# Substitutions in an antibody against a ferritin/DPS domain protein

The target is a bacterial protein containing a ferritin/DPS domain. Its binding site combines helical surface with a neighbouring loop, offering hydrophobic, aromatic and charged side chains. The binder is an antibody Fv, with residues numbered sequentially along each chain.

Target sequence: MTSSNLQQVFQEALTAPTEEVVVEEIVVKKEANVDNLIYRMVEMASYLYHLNIQANLISLNIEGANHLTVSEFLKEEYKQHLCDFNRIAEKVRSMDYLMPMCQKGLMGSYKSFKTTKSYDARESMVTYIRNLEDCGFKGKDLYDTAREVGAPDIEVCVAEIVGNLFDAAGKMKACLR

Starting antibody: VH: QVQLVQSGAEVKKPGSSVKVSCKASGGSSNIYIISWVRQAPGQGLEWMGWINEFYDVTNYAQKFQGRVIITADESSNTAYMELNSLKSEDTAVYYCAKVAVSITGFLIKTYGWALDIWGQGTMVTVSS VL: DIVLTQTPLSLPVSLGDQASISCRSSQSLLNSNGNNYLHWYLQKPGQSPKLLIYKASNRASGVPDRFSGSGSGTDFTLKISRVEAEDLGVYFCSQSLSPFSITFGAGTKLELK

In silico complex, binder last:
Amino acid sequence: MTSSNLQQVFQEALTAPTEEVVVEEIVVKKEANVDNLIYRMVEMASYLYHLNIQANLISLNIEGANHLTVSEFLKEEYKQHLCDFNRIAEKVRSMDYLMPMCQKGLMGSYKSFKTTKSYDARESMVTYIRNLEDCGFKGKDLYDTAREVGAPDIEVCVAEIVGNLFDAAGKMKACLR
Amino acid sequence: QVQLVQSGAEVKKPGSSVKVSCKASGGSSNIYIISWVRQAPGQGLEWMGWINEFYDVTNYAQKFQGRVIITADESSNTAYMELNSLKSEDTAVYYCAKVAVSITGFLIKTYGWALDIWGQGTMVTVSS
Amino acid sequence: DIVLTQTPLSLPVSLGDQASISCRSSQSLLNSNGNNYLHWYLQKPGQSPKLLIYKASNRASGVPDRFSGSGSGTDFTLKISRVEAEDLGVYFCSQSLSPFSITFGAGTKLELK
């Protein structure tokens, strides 16, 4: 809650007919903000699951002079994506929300994932890098949402995931130079 | 204002099945969660199950598990309830209802919902 | 399953009377988040149910303030301060403590003497 919002709530309590009315309005606004936070966390979880699959498939299919090094890196990265997925999914559960129970619902919670469309090593790595960075930027937005809700444990969780995504992107870019 | 409009009354023989439709119209957003409730003549209300179209999951009351299939078609904004192996005790009015939800109308919480908008009901009569 | 017991099953009234309907739950409906997941519906003759009160005490949109809900845990009450002709029908309580098991009370018929 920003300082201007707090001043408005305080002023309304001074002029409002009952304390009960003011408290109820604040509770309703907080529920809506938490729902939006959870929605974005489920989107992020879906994105990380897409990344887990993509990194794994690229690691299995990549060919070329660097294939051993890139494949081993991608094997570590897809494990990291799955770990980060579980971390954020556990936070959804700790907030008393359920995760999607079926694969279609989970994968469909994020609809804009850029799939790999060829077996070309450079093209697939570029696609993966673009997804990593896009996910990282969406993670920065999610961090701001968690901050607005006042959820510091989610802020820390998301900040670490964002760091992992940009670190992976940087390392992959170095492979293409 | 959201309205739920159901298909017309049906007369069925024992052992057959019935499929009732529930179309959402009006309102400003998609409805992702539809619940089904029935009421036998002179009786109370009995929850049958719900569908969450966004997560692509269904949940059925234990009594109806194995006989009911709840589906939805997002493109037509229509939900369906199919009840199989009909018996005379399945004679009832069948209602669809919208759950009361937040701004993100597909999230599943560890607690349930009130049902704020109800369809007009569909009478299903099962007789030989 | 959580059993809801409504009393009375029939409540004869005169217009303008105060009315009170009880709903008792076999288990506490109080969630750790402080909310009671007990709701009230009115079904007028020949109509579908309409939501009156959600989470024990919150009036649904368009519900007059003569309706009030109270209670916590296992005991809940719906009160009508001045009964009007449009209030006649069957009142149901319902619980949704879990999204996977929803139950209803047997109903209370509010009718003219």
């Amino acid at each position: 809650m920003t300082s201007s919002n707090l001043q408005q709530v305080f002023q309304e309590a001074l002029t409002a007919p009952t304390e009960e009315v003011v408290v109820e309005e604040i509770v309703v606004k907080k529920e809506a903000n938490v729902d939006n936070l959870i929605y974005r966390m489920v989107e992020m979880a879906s994105y990380l699951y897409h990344l887990n699959i993509q990194a794994n498939l690229i690691s299995l299919n990549i060919e070329g002079a660097n294939h051993l090094t890139v494949s081993e890196f991608l094997k570590e990265e897809y494990k990291q994506h799955l770990c980060d997925f579980n971390r954020i999914a556990e936070k959804v559960r700790s907030m008393d929300y359920l995760m999607p129970m079926c694969q279609k619902g989970l994968m469909g919670s994020y609809k804009s994932f850029k799939t790999t469309k060829s077996y070309d090593a450079r093209e697939s790595m570029v696609t993966y890098i673009r997804n990593l960075e896009d996910c990282g930027f969406k993670g920065k937005d999610l961090y701001d949402t968690a901050r607005e809700v006042g959820a510091p444990d989610i802020e820390v969780c998301v900040a670490e995931i964002v760091g992992n995504l940009f670190d992976a992107a940087g390392k992959m870019k170095a492979c293409l130079r | 204002q959201v309205q739920l409009v159901q298909s017309g009354a049906e007369v069925k023989k024992p052992g057959s099945s019935v499929k009732v439709s529930c179309k959402a119209s009006g309102g400003s957003s998609n409805i992702y969660i539809i619940s089904w409730v029935r009421q036998a003549p002179g009786q109370g209300l009995e929850w049958m199950g719900w569908i969450n179209e966004f997560y692509d999951v269904t949940n059925y009351a234990q009594k109806f598990q194995g006989r009911v299939i709840i589906t939805a078609d997002e493109s037509s904004n229509t939900a369906y309830m199919e009840l199989n192996s009909l018996k005379s005790e399945d004679t009832a009015v069948y209602y669809c209802a919208k759950v009361a939800v937040s701004i993100t109308g597909f999230l599943i919480k560890t607690y349930g919902w009130a049902l704020d908008i109800w369809g007009q009901g569909t009478m299903v009569t099962v007789s030989s | 399953d959580i059993v809801l017991t409504q009393t009375p099953l029939s409540l004869p009234v005169s217009l303008g009377d105060q009315a009170s309907i009880s709903c008792r739950s076999s288990q506490s409906l109080l969630n750790s988040n402080g909310n009671n997941y007990l709701h009230w519906y009115l079904q007028k003759p020949g109509q579908s149910p309409k939501l009156l009160i959600y989470k024990a005490s919150n009036r649904a949109s368009g519900v007059p303030d003569r309706f009030s809900g109270s209670g916590s845990g296992t005991d809940f009450t719906l009160k009508i301060s001045r009964v009007e002709a449009e209030d006649l029908g069957v009142y149901f309580c319902s619980q949704s403590l879990s999204p996977f098991s929803i139950t209803f009370g047997a109903g209370t018929k509010l009718e003219l003497k």

On the target, the helical portion includes Ala32, Asp35, Ile38, Tyr39 and Val42, along with Lys104, Gly105 and Ser109. The loop contributes Asp96, Tyr97, Leu98, Pro100, Met101 and Cys102.

All structures and binding outcomes here are computed, and none has been measured. Each variant is built from and compared with the baseline, the best design up to that point.

## Heavy-chain F54S and light-chain N58S

Does heavy-chain F54S with light-chain N58S improve predicted binding? No, it is a large regression. In the baseline, heavy-chain Phe54 in CDR-H2 rests against target Ser109, while light-chain Asn58 in CDR-L2 only grazes target Glu24. The variant has no reliable bound structure. Losing the aromatic ring seems the likelier cause, but the two substitutions cannot be separated, and neither is kept.

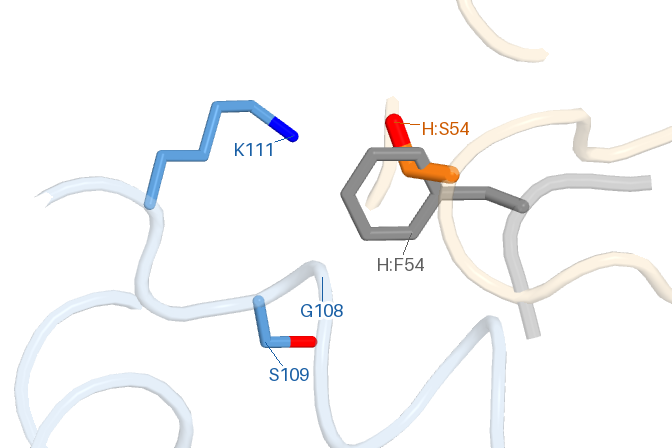
Heavy-chain F54S near target Gly108, Ser109 and Lys111, with the old side chain gray, the new one orange and target residues blue. Here and below, any dashes link polar atoms that lie close in one sampled model; the discussion ignores those that don't recur across predictions.

## Heavy-chain T104L

Is predicted binding stronger or weaker with heavy-chain T104L? Stronger, and this variant becomes the baseline. Threonine at this CDR-H3 position touches target Tyr39, whereas leucine reaches both Tyr39 and Asp35. The longer, nonpolar side chain probably covers this stretch of helix better.

Elsewhere, heavy-chain Tyr55, Val57 and Ile103 gain contacts with target Val42, Cys102 and Glu31, respectively, while heavy-chain Asp56 stops leaning on target Lys104.

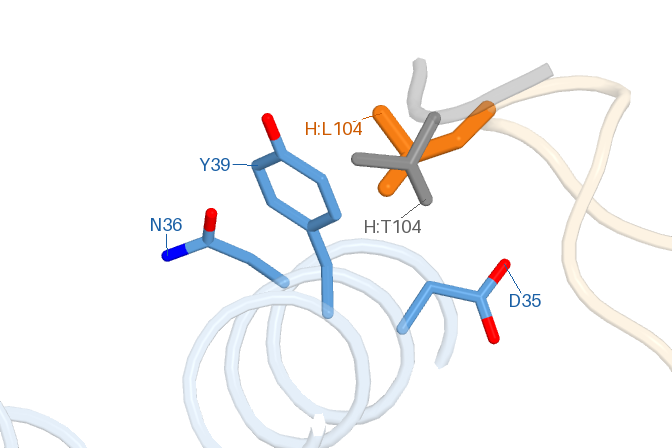
Heavy-chain T104L beside target Asp35, Asn36 and Tyr39.

## Heavy-chain L104W

Does heavy-chain L104W sacrifice predicted binding strength? Yes, so leucine stays. Tryptophan keeps the contacts with target Asp35 and Tyr39 and adds Asn36, and heavy-chain Asp56 returns to target Lys104. However, heavy-chain Leu107 loses target Ile38 and Tyr39, and heavy-chain Ile103 loses target Glu31. The bulky ring appears to make its own contacts at its neighbours' expense.

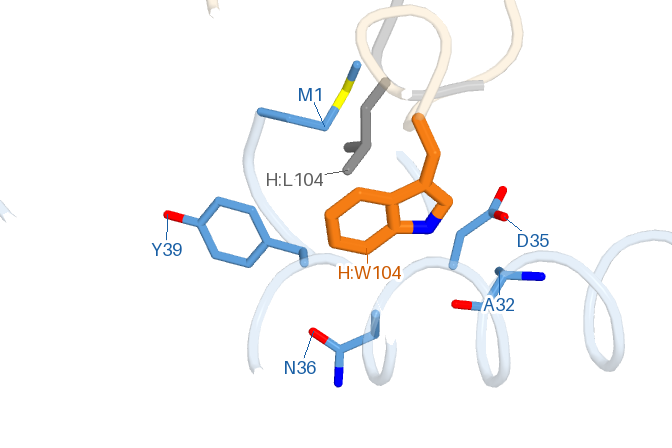
Heavy-chain L104W with target Ala32, Asp35, Asn36 and Tyr39.

## Heavy-chain F106Y and I108S

Which is predicted to bind more strongly, the baseline or the variant with heavy-chain F106Y and I108S? The baseline, by far, and it is retained. Within CDR-H3, Phe106 lies against target Tyr39, while Ile108 meets target Leu98 through both packing and a backbone-to-backbone hydrogen bond.

The variant cannot be placed with confidence. Serine could still form that bond but offers little hydrophobic surface, and tyrosine adds a hydroxyl that needs accommodating. Either could be responsible.

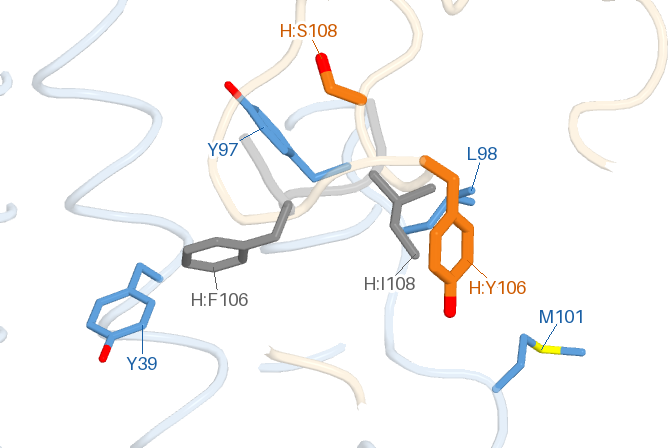
Heavy-chain F106Y and I108S near target Tyr39, Tyr97, Leu98 and Met101.

## Heavy-chain Y55Q and light-chain Y54H

Suppose someone swaps in heavy-chain Y55Q and light-chain Y54H: is that an upgrade? No, it is a large predicted downgrade, and both are discarded. Heavy-chain Tyr55 in CDR-H2 covers target Val42 and Pro100, a nonpolar patch that flexible, polar glutamine probably suits poorly. Light-chain Tyr54 is a framework residue without a consistent target contact, though it could matter indirectly. No dependable complex emerges to distinguish the effects.

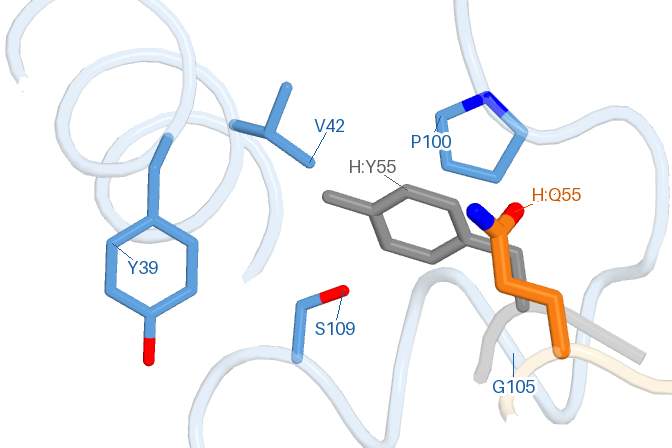
Heavy-chain Y55Q laid onto the earlier design's pose, near target Tyr39, Val42 and Pro100.

## Heavy-chain D56W and K109W

Do heavy-chain D56W and K109W raise, lower or preserve predicted binding? They lower it sharply, so the baseline stands. Asp56 in CDR-H2 touches target Cys102, while Lys109 in CDR-H3 forms a salt bridge with target Asp35 and lies against Tyr97. With both tryptophans, the binding mode is uncertain. Losing the charge pair is a plausible cause, although added bulk at either position could contribute.

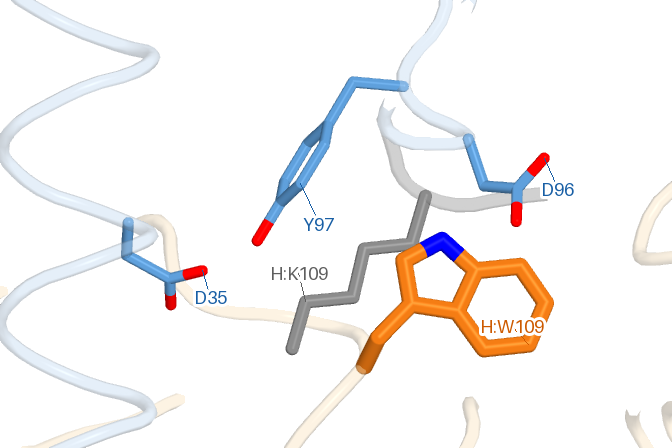
Heavy-chain K109W laid onto the earlier design's pose, beside target Asp35, Asp96 and Tyr97.

## Heavy-chain Y111W

Does heavy-chain Y111W represent an improvement in predicted binding? No, it is a severe regression and is dropped. Tyr111 in CDR-H3 sits against target Asp96, and the tryptophan variant yields no trustworthy complex. That contact alone does not explain so large a loss. The bigger ring may crowd the interface or disturb the antibody loop.

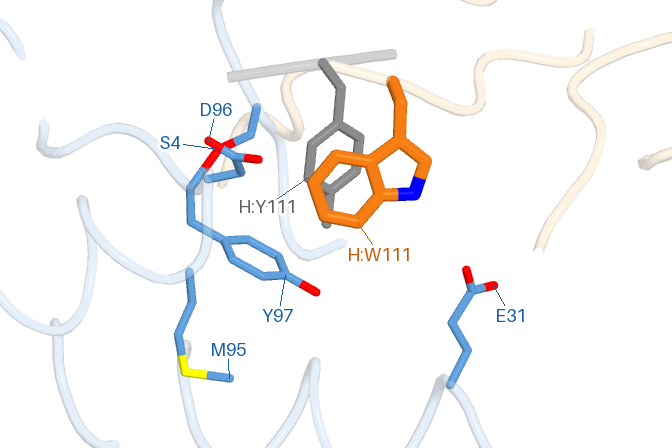
Heavy-chain Y111W near target Glu31, Met95, Asp96 and Tyr97.

## Heavy-chain F106Q and Y111I

Which word fits predicted binding with heavy-chain F106Q and Y111I, stronger or weaker? Much weaker, and neither is carried forward. The pair removes the aromatic rings that meet target Tyr39 and Asp96, respectively, and the antibody no longer docks convincingly. Polar glutamine and branched isoleucine are probably poor stand-ins for flat rings, but their shares of the loss are unknown.

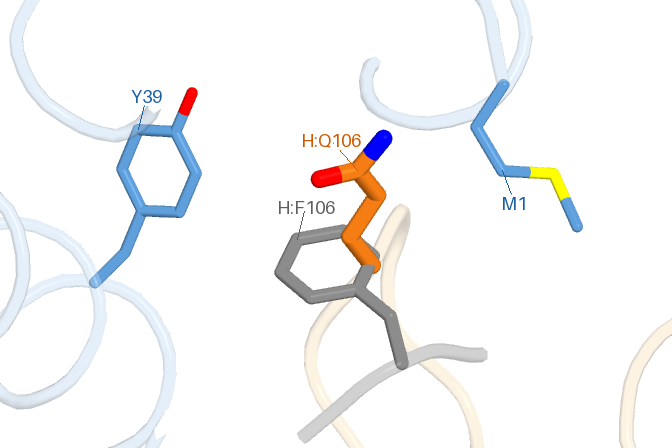
Heavy-chain F106Q with target Met1 and Tyr39.

## Heavy-chain L107V and I108V

Do heavy-chain L107V and I108V give up predicted binding strength? Yes, a great deal, so the original residues remain. Leu107 in CDR-H3 nestles among target Asp35, Ile38, Tyr39 and Tyr97, bridging helix and loop, while neighbouring Ile108 engages target Leu98.

Each valine is still hydrophobic but one carbon smaller, and the variant lacks a credible bound arrangement. This suggests that reach and shape matter at one or both positions.

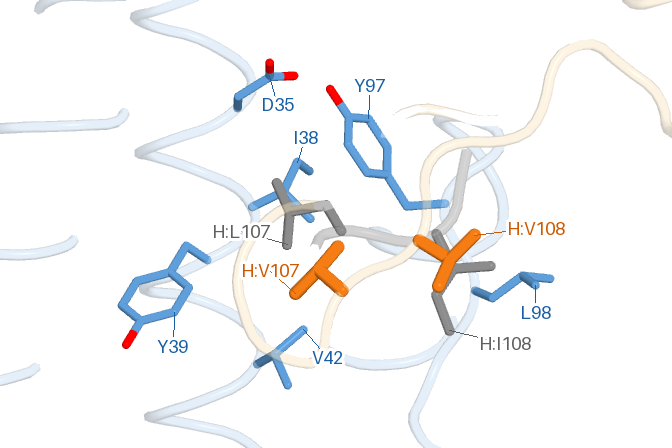
Heavy-chain L107V and I108V among target Asp35, Ile38, Tyr39, Tyr97 and Leu98.

## Heavy-chain K109Q

Between heavy-chain K109Q and the baseline, which is expected to bind more strongly? The baseline, by a wide margin, so lysine is kept. Glutamine can donate hydrogen bonds, but it is shorter and lacks the charge for a salt bridge with target Asp35. This substitution alone leaves the complex poorly defined. Together with the earlier variant containing K109W, it suggests that the site needs the positive charge, and perhaps lysine's long stem against target Tyr97.

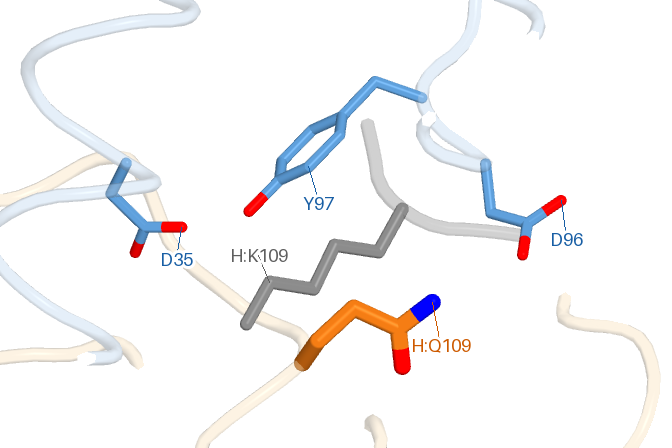
Heavy-chain K109Q laid onto the earlier design's pose, beside target Asp35, Asp96 and Tyr97.

## Heavy-chain Y55H

Would swapping in heavy-chain Y55H be an upgrade? No, it is a steep predicted downgrade and is set aside. Histidine is aromatic but smaller and more polar than tyrosine, and the variant finds no convincing position on the target. As with glutamine, the likely problem is poorer coverage of target Val42 and Pro100. Here, no second substitution clouds the result.

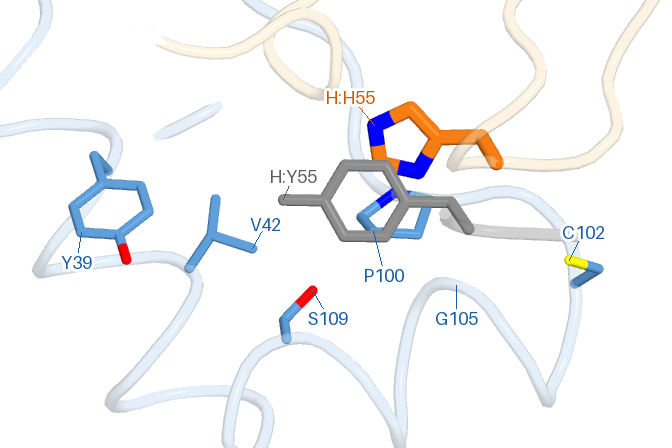
Heavy-chain Y55H near target Tyr39, Val42, Pro100 and Gly105.

## Heavy-chain I103F and L104T

What do heavy-chain I103F and L104T do to predicted binding: raise, lower or preserve it? They lower it, and the baseline is unchanged. Ile103 in CDR-H3 touches target Glu31 and Ala32 and hydrogen-bonds through its backbone to Asp35. Phenylalanine instead meets target Asn36, while the restored threonine keeps only Tyr39.

The antibody settles differently. Heavy-chain Tyr55, Leu107 and Thr110 lose packing with target Val42, Tyr39 and Leu98, respectively, while heavy-chain Phe54 and Asp56 regain target Ser109 and Lys104. Undoing the favourable T104L could account for the decline, so phenylalanine cannot be judged separately.

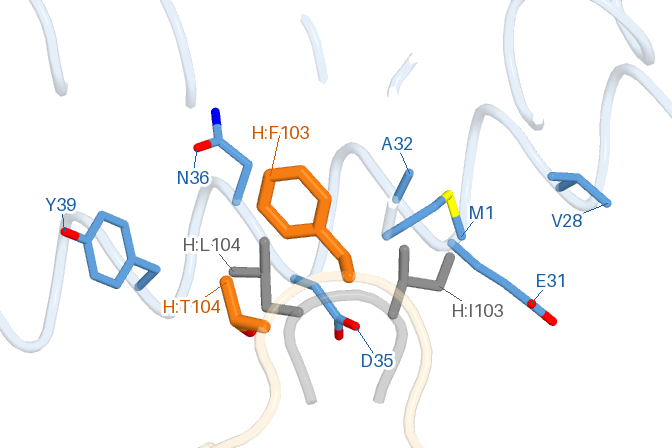
Heavy-chain I103F and L104T with target Glu31, Ala32, Asp35, Asn36 and Tyr39.

## Heavy-chain D56Y and I103F

Do heavy-chain D56Y and I103F improve predicted binding? Yes, and this variant becomes the baseline. Where Asp56 touches only target Cys102, tyrosine also reaches Lys104 and Gly105, plausibly because its broad ring can lie along the surface.

With heavy-chain Leu104 beside it, Phe103 keeps the contact with target Ala32 and the backbone hydrogen bond to Asp35, and trades Glu31 for packing against Asp35. The credit belongs to the pair, since neither substitution is isolated.

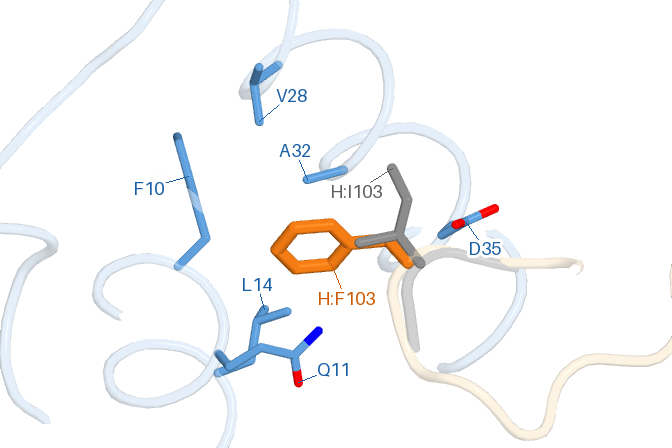
Heavy-chain I103F, with the old binder laid onto the new pose, near target Val28, Ala32 and Asp35.

## Heavy-chain F106L

Is predicted binding stronger or weaker with heavy-chain F106L? Far weaker, so phenylalanine stays. Phe106 rests against target Tyr39, but leucine makes no lasting target contact. The antibody repositions, and heavy-chain Tyr56, Val57 and Phe103 lose target Gly105, Cys102 and Ala32, respectively. Ring-to-ring packing may help hold the wider interface in place, although the earlier pair containing F106Y cautions against assuming that any aromatic will do.

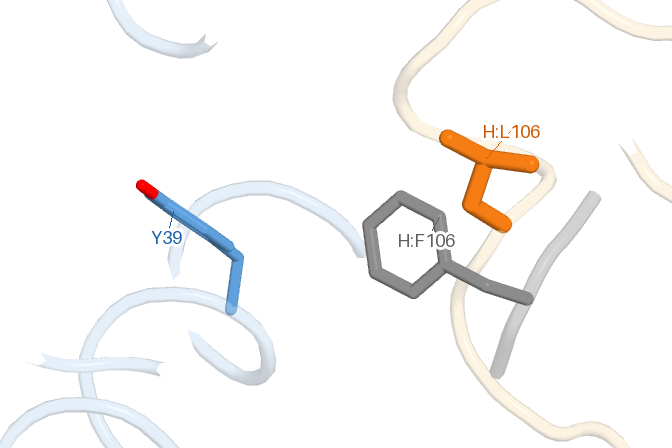
Heavy-chain F106L beside target Tyr39.

## The resulting design

The best design carries heavy-chain D56Y, I103F and T104L. Its interface is modelled with confidence, and it is predicted to bind far better than the starting antibody.

Final antibody: VH: QVQLVQSGAEVKKPGSSVKVSCKASGGSSNIYIISWVRQAPGQGLEWMGWINEFYYVTNYAQKFQGRVIITADESSNTAYMELNSLKSEDTAVYYCAKVAVSFLGFLIKTYGWALDIWGQGTMVTVSS VL: DIVLTQTPLSLPVSLGDQASISCRSSQSLLNSNGNNYLHWYLQKPGQSPKLLIYKASNRASGVPDRFSGSGSGTDFTLKISRVEAEDLGVYFCSQSLSPFSITFGAGTKLELK

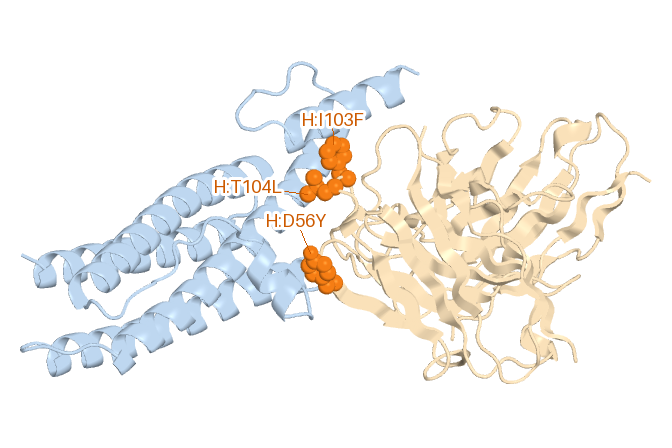
The whole final complex, with the target pale blue, the binder pale orange and side chains that differ from the start as orange spheres.

## What this target wants from a binder

The predictions favour an interface carried by the heavy chain, with CDR-H3 spanning helix and loop. There, they favour positively charged Lys109 against target Asp35, aromatic Phe106 and medium-sized, nonpolar Leu104 against target Tyr39, and Tyr111 beside target Asp96. Heavy-chain Leu107 and Ile108 supply hydrophobic packing, while Ile108 and Thr110 form backbone hydrogen bonds with target Leu98 and Asp96, respectively. Light-chain Phe100 adds a contact with target Leu98.

In CDR-H2, the predictions favour large aromatic rings: Tyr55 over target Val42 and Pro100, and probably Phe54, which ends up against target Tyr39. Heavy-chain Tyr56 and Phe103 are supported as a pair, alongside Leu104.

On the heavy chain, the predictions argue against neutralising Lys109, replacing Tyr55 with something smaller and more polar, trading Phe106 for leucine, shortening Leu107 and Ile108 together, or placing tryptophan at 104 or 111.